User: What is the target, and where does the binder sit on it?

Reply: The target is a tautomerase. The site is a loop and the helix that follows it, plus a few residues from later in the chain.

User: Here is the target sequence: MPYVKVEITRDGTTQAQKEALIQAITDALSDILGKDPEKTFVTIAEINLTDWGIGGQSIAARRTPS

The starting binder is an antibody Fv: VH: QVQLQQPGAELVMPGASVKLSCKASGYTFTNSTLHWVKQRPGEGLEWIGEIVVSYAVTNDNQKFKGKATLTVDKSSSTAYMQLSSLTSEDSAVYYCARLGFDEYTGGFLDYWGQGTSVTVSS VL: DIQMTQSPSSLSASLGGKVTITCKASQDIDKYLAWYQHKPGKGPRLLIHYASTLHPGIPSRFSGSGSGRDYSFSISNLEPVDIATYYCLQSYGDFTFGAGTKLELK

Backbone model:
Amino acid sequence: MPYVKVEITRDGTTQAQKEALIQAITDALSDILGKDPEKTFVTIAEINLTDWGIGGQSIAARRTPS
Amino acid sequence: QVQLQQPGAELVMPGASVKLSCKASGYTFTNSTLHWVKQRPGEGLEWIGEIVVSYAVTNDNQKFKGKATLTVDKSSSTAYMQLSSLTSEDSAVYYCARLGFDEYTGGFLDYWGQGTSVTVSS
Amino acid sequence: DIQMTQSPSSLSASLGGKVTITCKASQDIDKYLAWYQHKPGKGPRLLIHYASTLHPGIPSRFSGSGSGRDYSFSISNLEPVDIATYYCLQSYGDFTFGAGTKLELK
């Protein structure tokens, strides 16, 4: 049973976009690997910019001047 | 040269339906999300809903459920909004707008149509 | 739904002056707020997004700031072309607009 976790930064992704992403990922697993969509689980986690680090700094700190 | 082309005006009868078009050009339509916005005369802007073109997935303002139906035709790069059971409350200008996106600052409505003025006659 | 309270509903200002418009959200919207200019007979024009990011091609006399629930928009060095109605839009949840601010020149 496939389980896919998508982690993205919280940057304004809309509810319709999340739904479309779930459909697209589910379709890919069905089309390529023959996995049953009813047994395919997809989660989307949005990570605050303060909690996503690059090179020892959060994205929020890298975007804020001063 | 992103453009969203909307007809200028529609005159319709109460109780009828109307299907408003928004023809996109100058970008890849199928990779986009479109939003629809209503403005009654002398009033502010009101969000109706959105549609993700690739999967035709919609998310509508609860106020417009049963009133507005959003669809797309990928082959003609056209988005549609159907308004049903028209009343005088539906007399308004209706805009379509494209969701732009920046990886760091998120989404915003960057290009707008000029609006279609719908008049529901008595 | 996230409610946006925009103030003032209208204002009158002199050429070359400065005006400030505010929007308060009913909850934290994490800077997902944009400002639009709307003139009759035209589609709205994006000025600022993500609270303070000036959209390409928009003059620097337009500015925005804020975080959490409280956001401000200012126009410096007012010009006749700035006569319009201005709206905030939150995009954190299902989109909602402020009620608008009509700007007139004295």

How should I read the positions and outcomes?

Reply: Numbering is sequential along each chain. Binder residues carry HC (heavy chain) or LC (light chain), and unlabelled residues are the target's. All structures and binding effects are computed predictions and may be mistaken.

User: The first round makes HC Y55V, HC F101R and HC E103R. HC Y55 lies against A20, Q23 and A24 and hydrogen-bonds to D27, HC F101 contacts D11, and HC E103 grazes D11 and R63. Might this variant be expected to bind more poorly?

Reply: No; binding should be similar, so the start remains the running best. The valine reaches only A20 and neither arginine gains a firm contact. New contacts with T14 and G12 elsewhere may compensate.

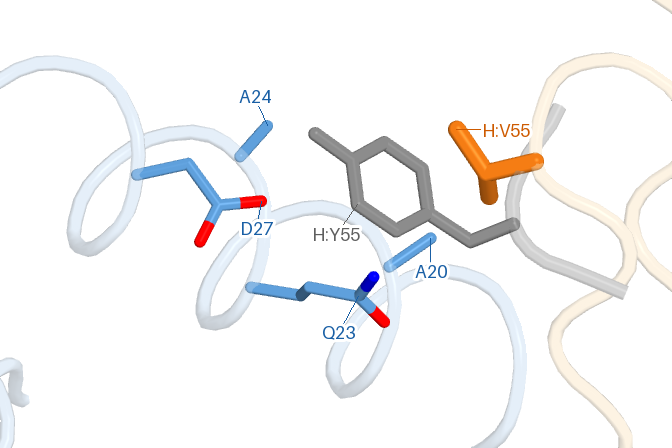
HC Y55V beside A20, Q23, A24 and D27, with the old side chain gray, the new one orange and target residues blue. The close-ups each come from a single predicted structure, whose polar contacts are dashed; only those that persist from model to model count as bonds in the text.

User: LC Y92 only brushes R10. Quick sanity check on LC Y92G: gain, loss, or wash?

Reply: A predicted wash, and not kept. Glycine makes no lasting contact, while LC F95 settles against T14. The tyrosine ring seems to contribute little here.

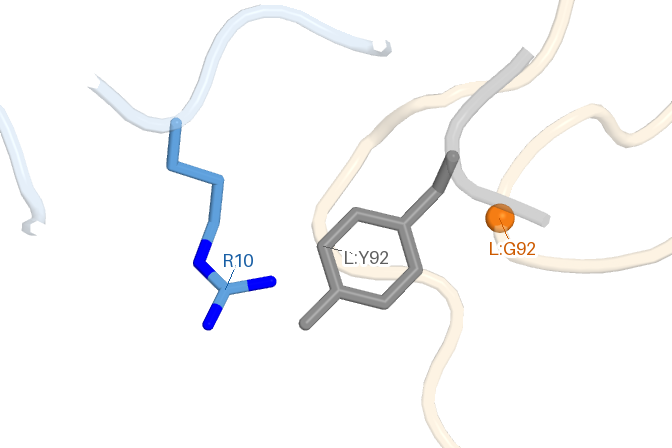
LC Y92G near R10.

User: HC Y104 contacts R63 and bonds to it through its backbone. LC Y32 rests on D11 and hydrogen-bonds to the R10 and D11 backbone. Does HC Y104T with LC Y32N compromise predicted binding?

Reply: Yes, it does. The variant has no reliable pose, so its contacts cannot tell us which change is responsible.

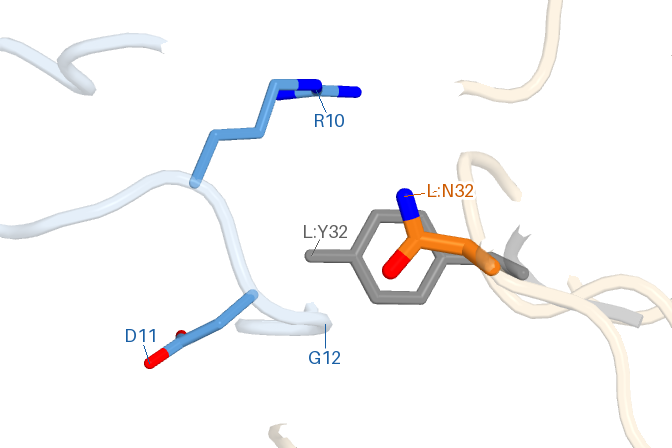
LC Y32N with R10, D11 and G12.

User: HC E50 hydrogen-bonds to T14 and sits against T14 and A16. Does HC E50P strengthen binding?

Reply: No, predicted binding gets weaker, and the pose is uncertain. Proline cannot reproduce the carboxylate's hydrogen bond, a plausible cause, and it may also strain the backbone.

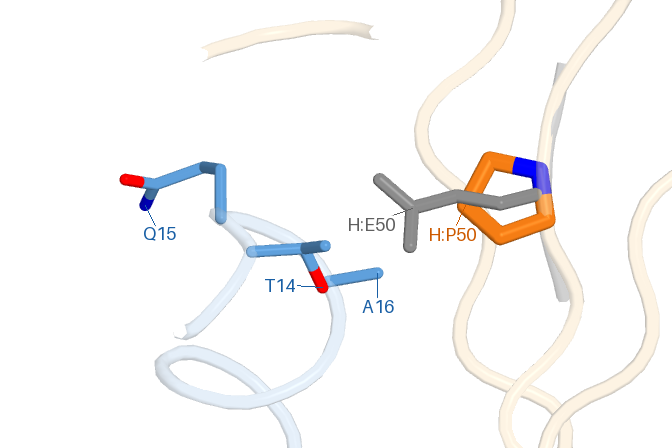
HC E50P with T14, Q15 and A16.

User: LC D30 lies at the fringe of R10. Gain, loss or no change from LC D30E?

Reply: No change is predicted, and it is not adopted. Glutamate keeps the charge and adds reach, but the pose is too doubtful to show any contact.

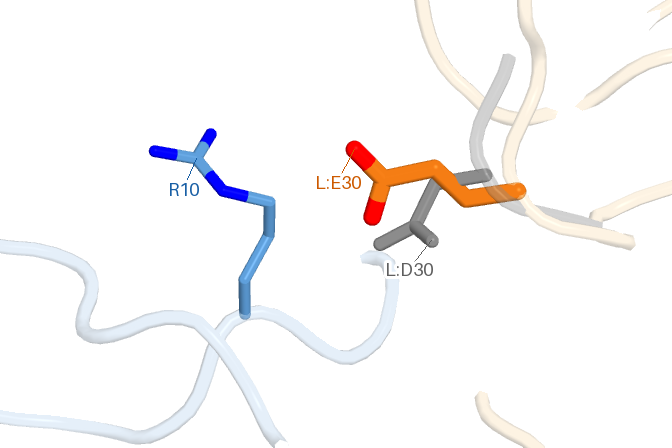
LC D30E near R10.

User: Next come HC E50S, HC N59Y and LC Y32F. The old residues contact T14 and A16, Q15 and A16, and R10 and D11, respectively. Might poorer binding be expected?

Reply: Yes, poorer binding is expected, with no dependable pose. Serine may be too short to reach T14, and phenylalanine lacks tyrosine's hydroxyl, but the effects cannot be separated.

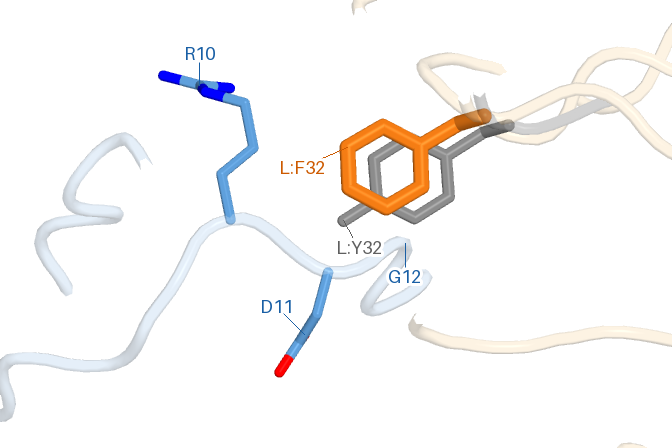
LC Y32F with R10, D11 and G12.

User: HC Y55 spans the helix from A20 to D27, HC N59 meets Q15 and A16, and HC F101 meets D11. Is HC Y55I with HC N59L and HC F101H a gain, loss, or wash?

Reply: A wash in the prediction, so the start stays. Isoleucine covers A20 and Q23, leucine keeps Q15 and A16, and histidine leaves D11. HC E103 gains a salt bridge with R63, perhaps offsetting lost contacts. The bond to D27 again looks dispensable.

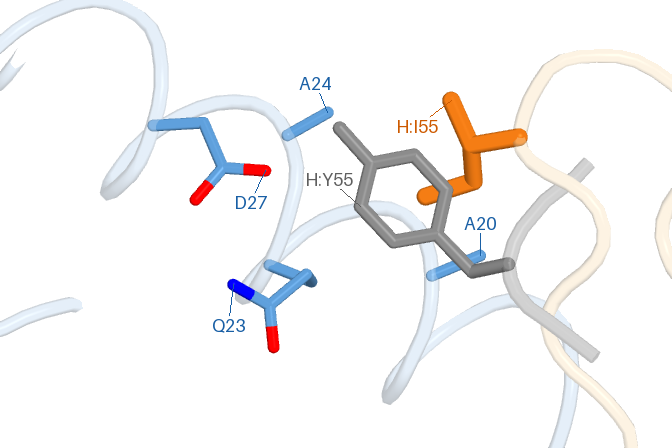
HC Y55I with A20, Q23, A24 and D27.

User: LC Y92 skims R10, and LC F95 skims T14. Do LC Y92F and LC F95L compromise binding relative to the running best?

Reply: No, the variant is predicted to match it and is set aside. Both old contacts are marginal, which may explain this, though the new pose is unreliable.

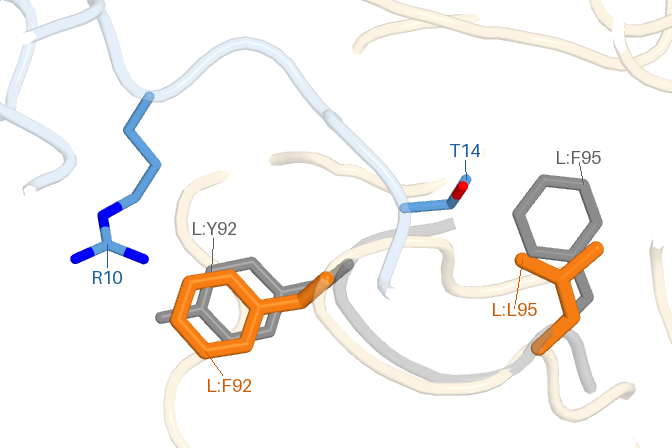
LC Y92F and LC F95L near R10 and T14.

User: HC G107, in the third heavy-chain loop, hardly reaches D11. Does HC G107T strengthen binding?

Reply: Yes, it strengthens predicted binding and becomes the running best. Its backbone hydrogen-bonds to the backbone of D11, while the threonine rests against G12 and bonds to that residue's backbone. Glycine leaves the target's main chain exposed, which probably suits a small side chain with a hydroxyl.

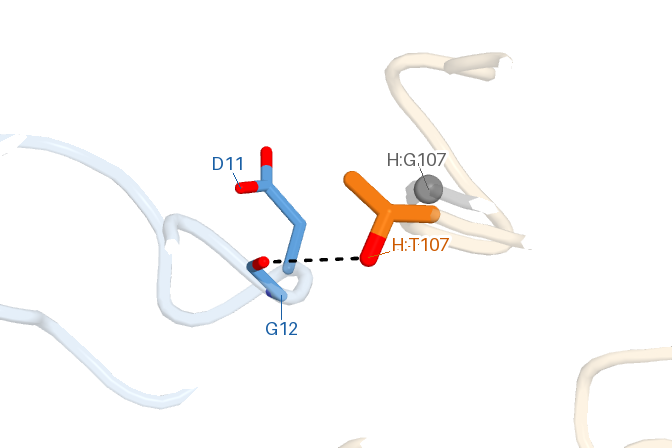
HC G107T with D11 and G12.

User: HC N59 contacts Q15 and A16, HC T107 holds D11 and G12, and LC Y32 touches R10 and D11. Gain, loss or no change from HC N59Q, HC T107I and LC Y32L?

Reply: A predicted loss. Glutamine loosens from Q15 and A16, and leucine contacts G12 in place of R10 and D11. Isoleucine keeps the backbone bond to D11 but has no hydroxyl for G12. Any of these could contribute.

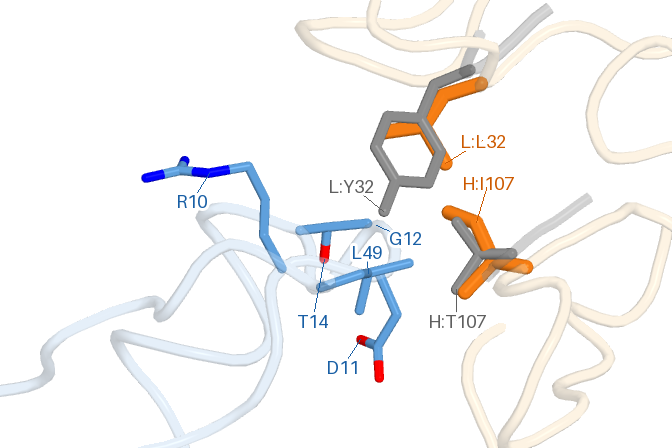
HC T107I and LC Y32L with R10, D11, G12, T14 and L49.

User: HC T33 makes only glancing contact with Q17. Might HC T33V be expected to bind more poorly?

Reply: No; binding should be similar, and threonine stays. The similarly shaped valine sits more firmly against Q17, apparently to little effect.

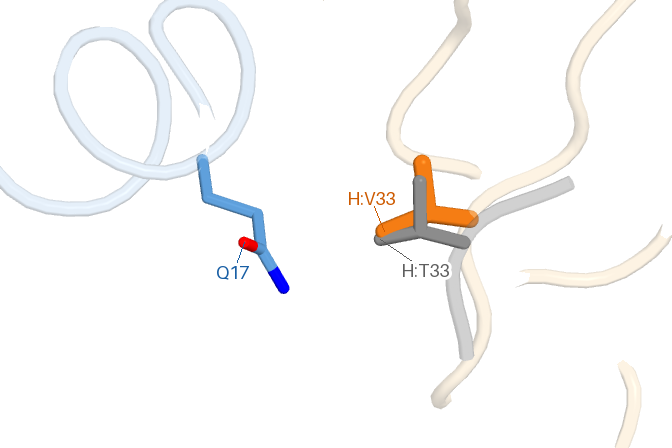
HC T33V beside Q17.

User: HC V53 has no stable contact, HC Y104 leans on R63, and HC T107 holds D11 and G12. Quick check on HC V53A, HC Y104G and HC T107G: gain, loss, or wash?

Reply: A computed loss. HC A53 stays clear of the target, and HC G104 and HC G106 bond to D11 through their backbones, but HC G107 nearly loses D11 and G12. Undoing the earlier gain is a likely cause, though it is not isolated here.

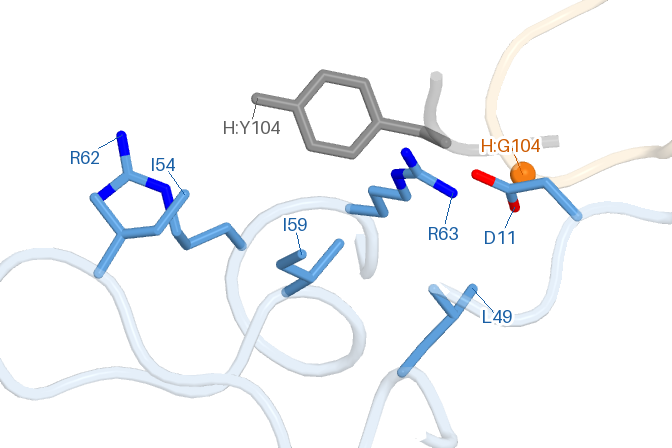
HC Y104G with target residues including D11, L49, R62 and R63.

User: HC T33 grazes Q17, HC E50 bonds to T14, and HC Y55 lies along Q23 and A24. Do HC T33M, HC E50L and HC Y55N compromise predicted binding?

Reply: Yes, severely, and no trustworthy pose emerges. Losing the glutamate is one suspect, but this round alone cannot assign blame.

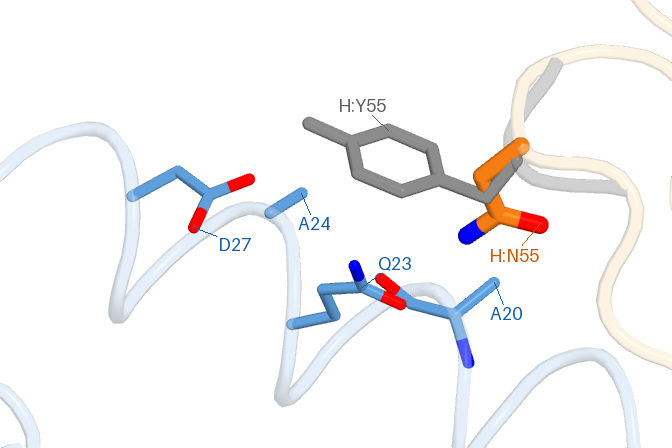
HC Y55N, laid onto the earlier design's pose, with A20, Q23, A24 and D27.

User: Does HC E50L alone, replacing the residue that meets T14 and A16, strengthen binding?

Reply: No, predicted binding gets far weaker, again without a credible pose. This change is therefore enough for a large loss. Leucine offers similar bulk but cannot accept a hydrogen bond, suggesting that T14 needs a polar partner.

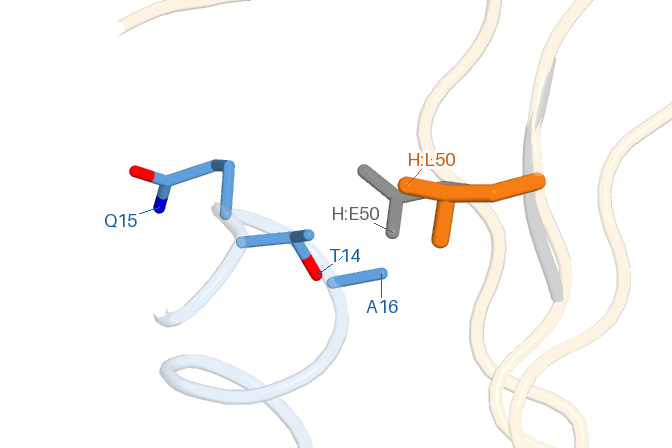
HC E50L, laid onto the earlier design's pose, with T14, Q15 and A16.

User: HC Y104 contacts R63, LC D30 brushes R10, and LC Y32 bonds to the R10 backbone and rests on D11. Gain, loss or no change from HC Y104G, LC D30S and LC Y32L?

Reply: A predicted gain, and all are carried forward. The glycine's backbone bonds to R63, serine grazes R10 and N48, and leucine covers D11 and G12. LC Y50 now meets L49 and LC Y92 meets R10, so smaller side chains may let the surfaces settle closer. HC Y104G and LC Y32L each appear in an earlier losing round, so context seems to matter.

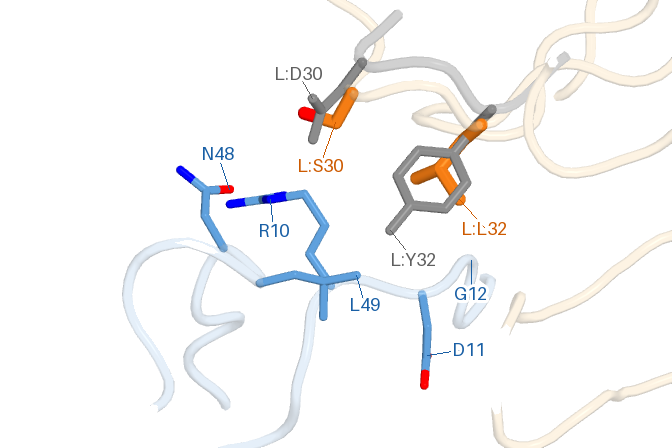
LC Y32L and LC D30S with R10, D11, G12, N48 and L49.

User: HC E50 still bonds to T14, HC G106 skims D11, and LC S30 skims R10 and N48. Might HC E50H with HC G106Y and LC S30D be expected to bind more poorly?

Reply: Yes, much poorer binding is expected, and the pose is unresolved. That fits every other replacement of HC E50, although a bulky tyrosine could also crowd the target loop.

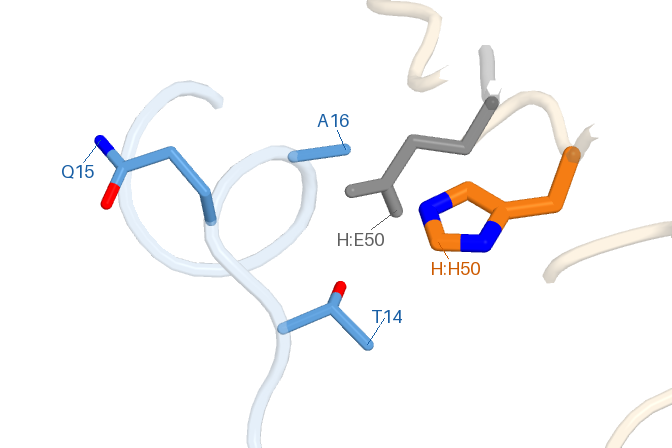
HC E50H with T14, Q15 and A16.

User: HC L109 has no lasting target contact, and LC S91 only just reaches G12. Are HC L109I and LC S91L a gain, loss, or wash?

Reply: A predicted gain, giving a new running best. Neither residue touches the target more than before. HC T33 gains a hydrogen bond to Q17, while HC T107 loses its bond to G12. The contacts do not explain the gain; altered packing within the antibody is one possibility.

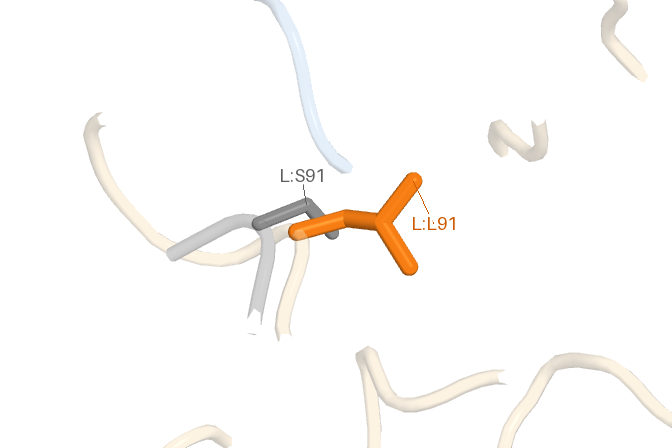
LC S91L, with no target residue close enough to be drawn.

User: LC L32 covers D11 and G12, LC Y92 lies against R10, and LC F95 against T14. Do LC L32I, LC Y92D and LC F95P compromise binding relative to the running best?

Reply: No, they are a predicted improvement and are kept. Isoleucine extends its contact to R10, aspartate forms a salt bridge with R10, and proline leaves T14. LC D28 and LC S30 also engage R10, and HC T107 gains another bond to the D11 backbone. Pairing the arginine with an acid plausibly helps, though no change is tested alone.

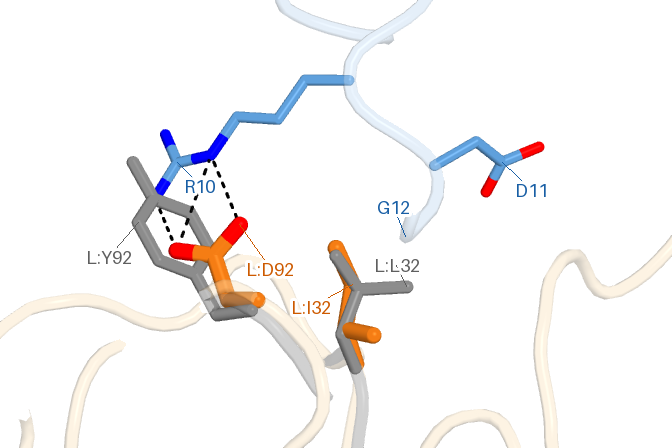
LC L32I and LC Y92D with R10, D11 and G12.

User: Which design is best overall?

Reply: That last one, which has a confident modelled interface and is predicted to bind far better than the start: VH: QVQLQQPGAELVMPGASVKLSCKASGYTFTNSTLHWVKQRPGEGLEWIGEIVVSYAVTNDNQKFKGKATLTVDKSSSTAYMQLSSLTSEDSAVYYCARLGFDEGTGTFIDYWGQGTSVTVSS VL: DIQMTQSPSSLSASLGGKVTITCKASQDISKILAWYQHKPGKGPRLLIHYASTLHPGIPSRFSGSGSGRDYSFSISNLEPVDIATYYCLQLDGDPTFGAGTKLELK

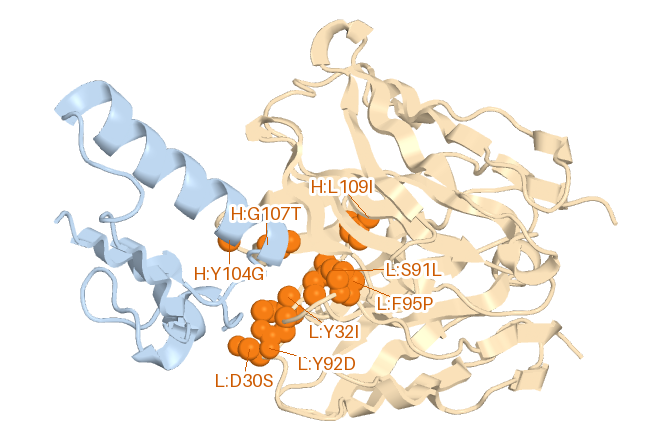
The final complex, with the target pale blue, the binder pale orange and side chains that differ from the start as orange spheres.

User: What does this target want from a binder?

Reply: The predictions favor a firm hold on the loop from R10 to T14. That means glutamate at HC 50 to bond with T14, and threonine at HC 107 against the D11 and G12 backbone, the only gain traced to a single change. As parts of combinations, they also favor an aliphatic residue at LC 32, aspartate at LC 92 facing R10, and glycine at HC 104, whose backbone meets R63.

Along the helix, HC V52, HC Y55 and HC V57 cover the alanine-rich face, with HC N59 at Q15 and A16 and HC T33 at Q17. Smaller hydrophobic residues appear tolerated at HC 55. LC Y50 covers L49 and R63.

Above all, avoid replacing HC E50: every variant that does so is predicted to bind worse. Both variants that give up HC T107 also fall behind, although other changes accompany them.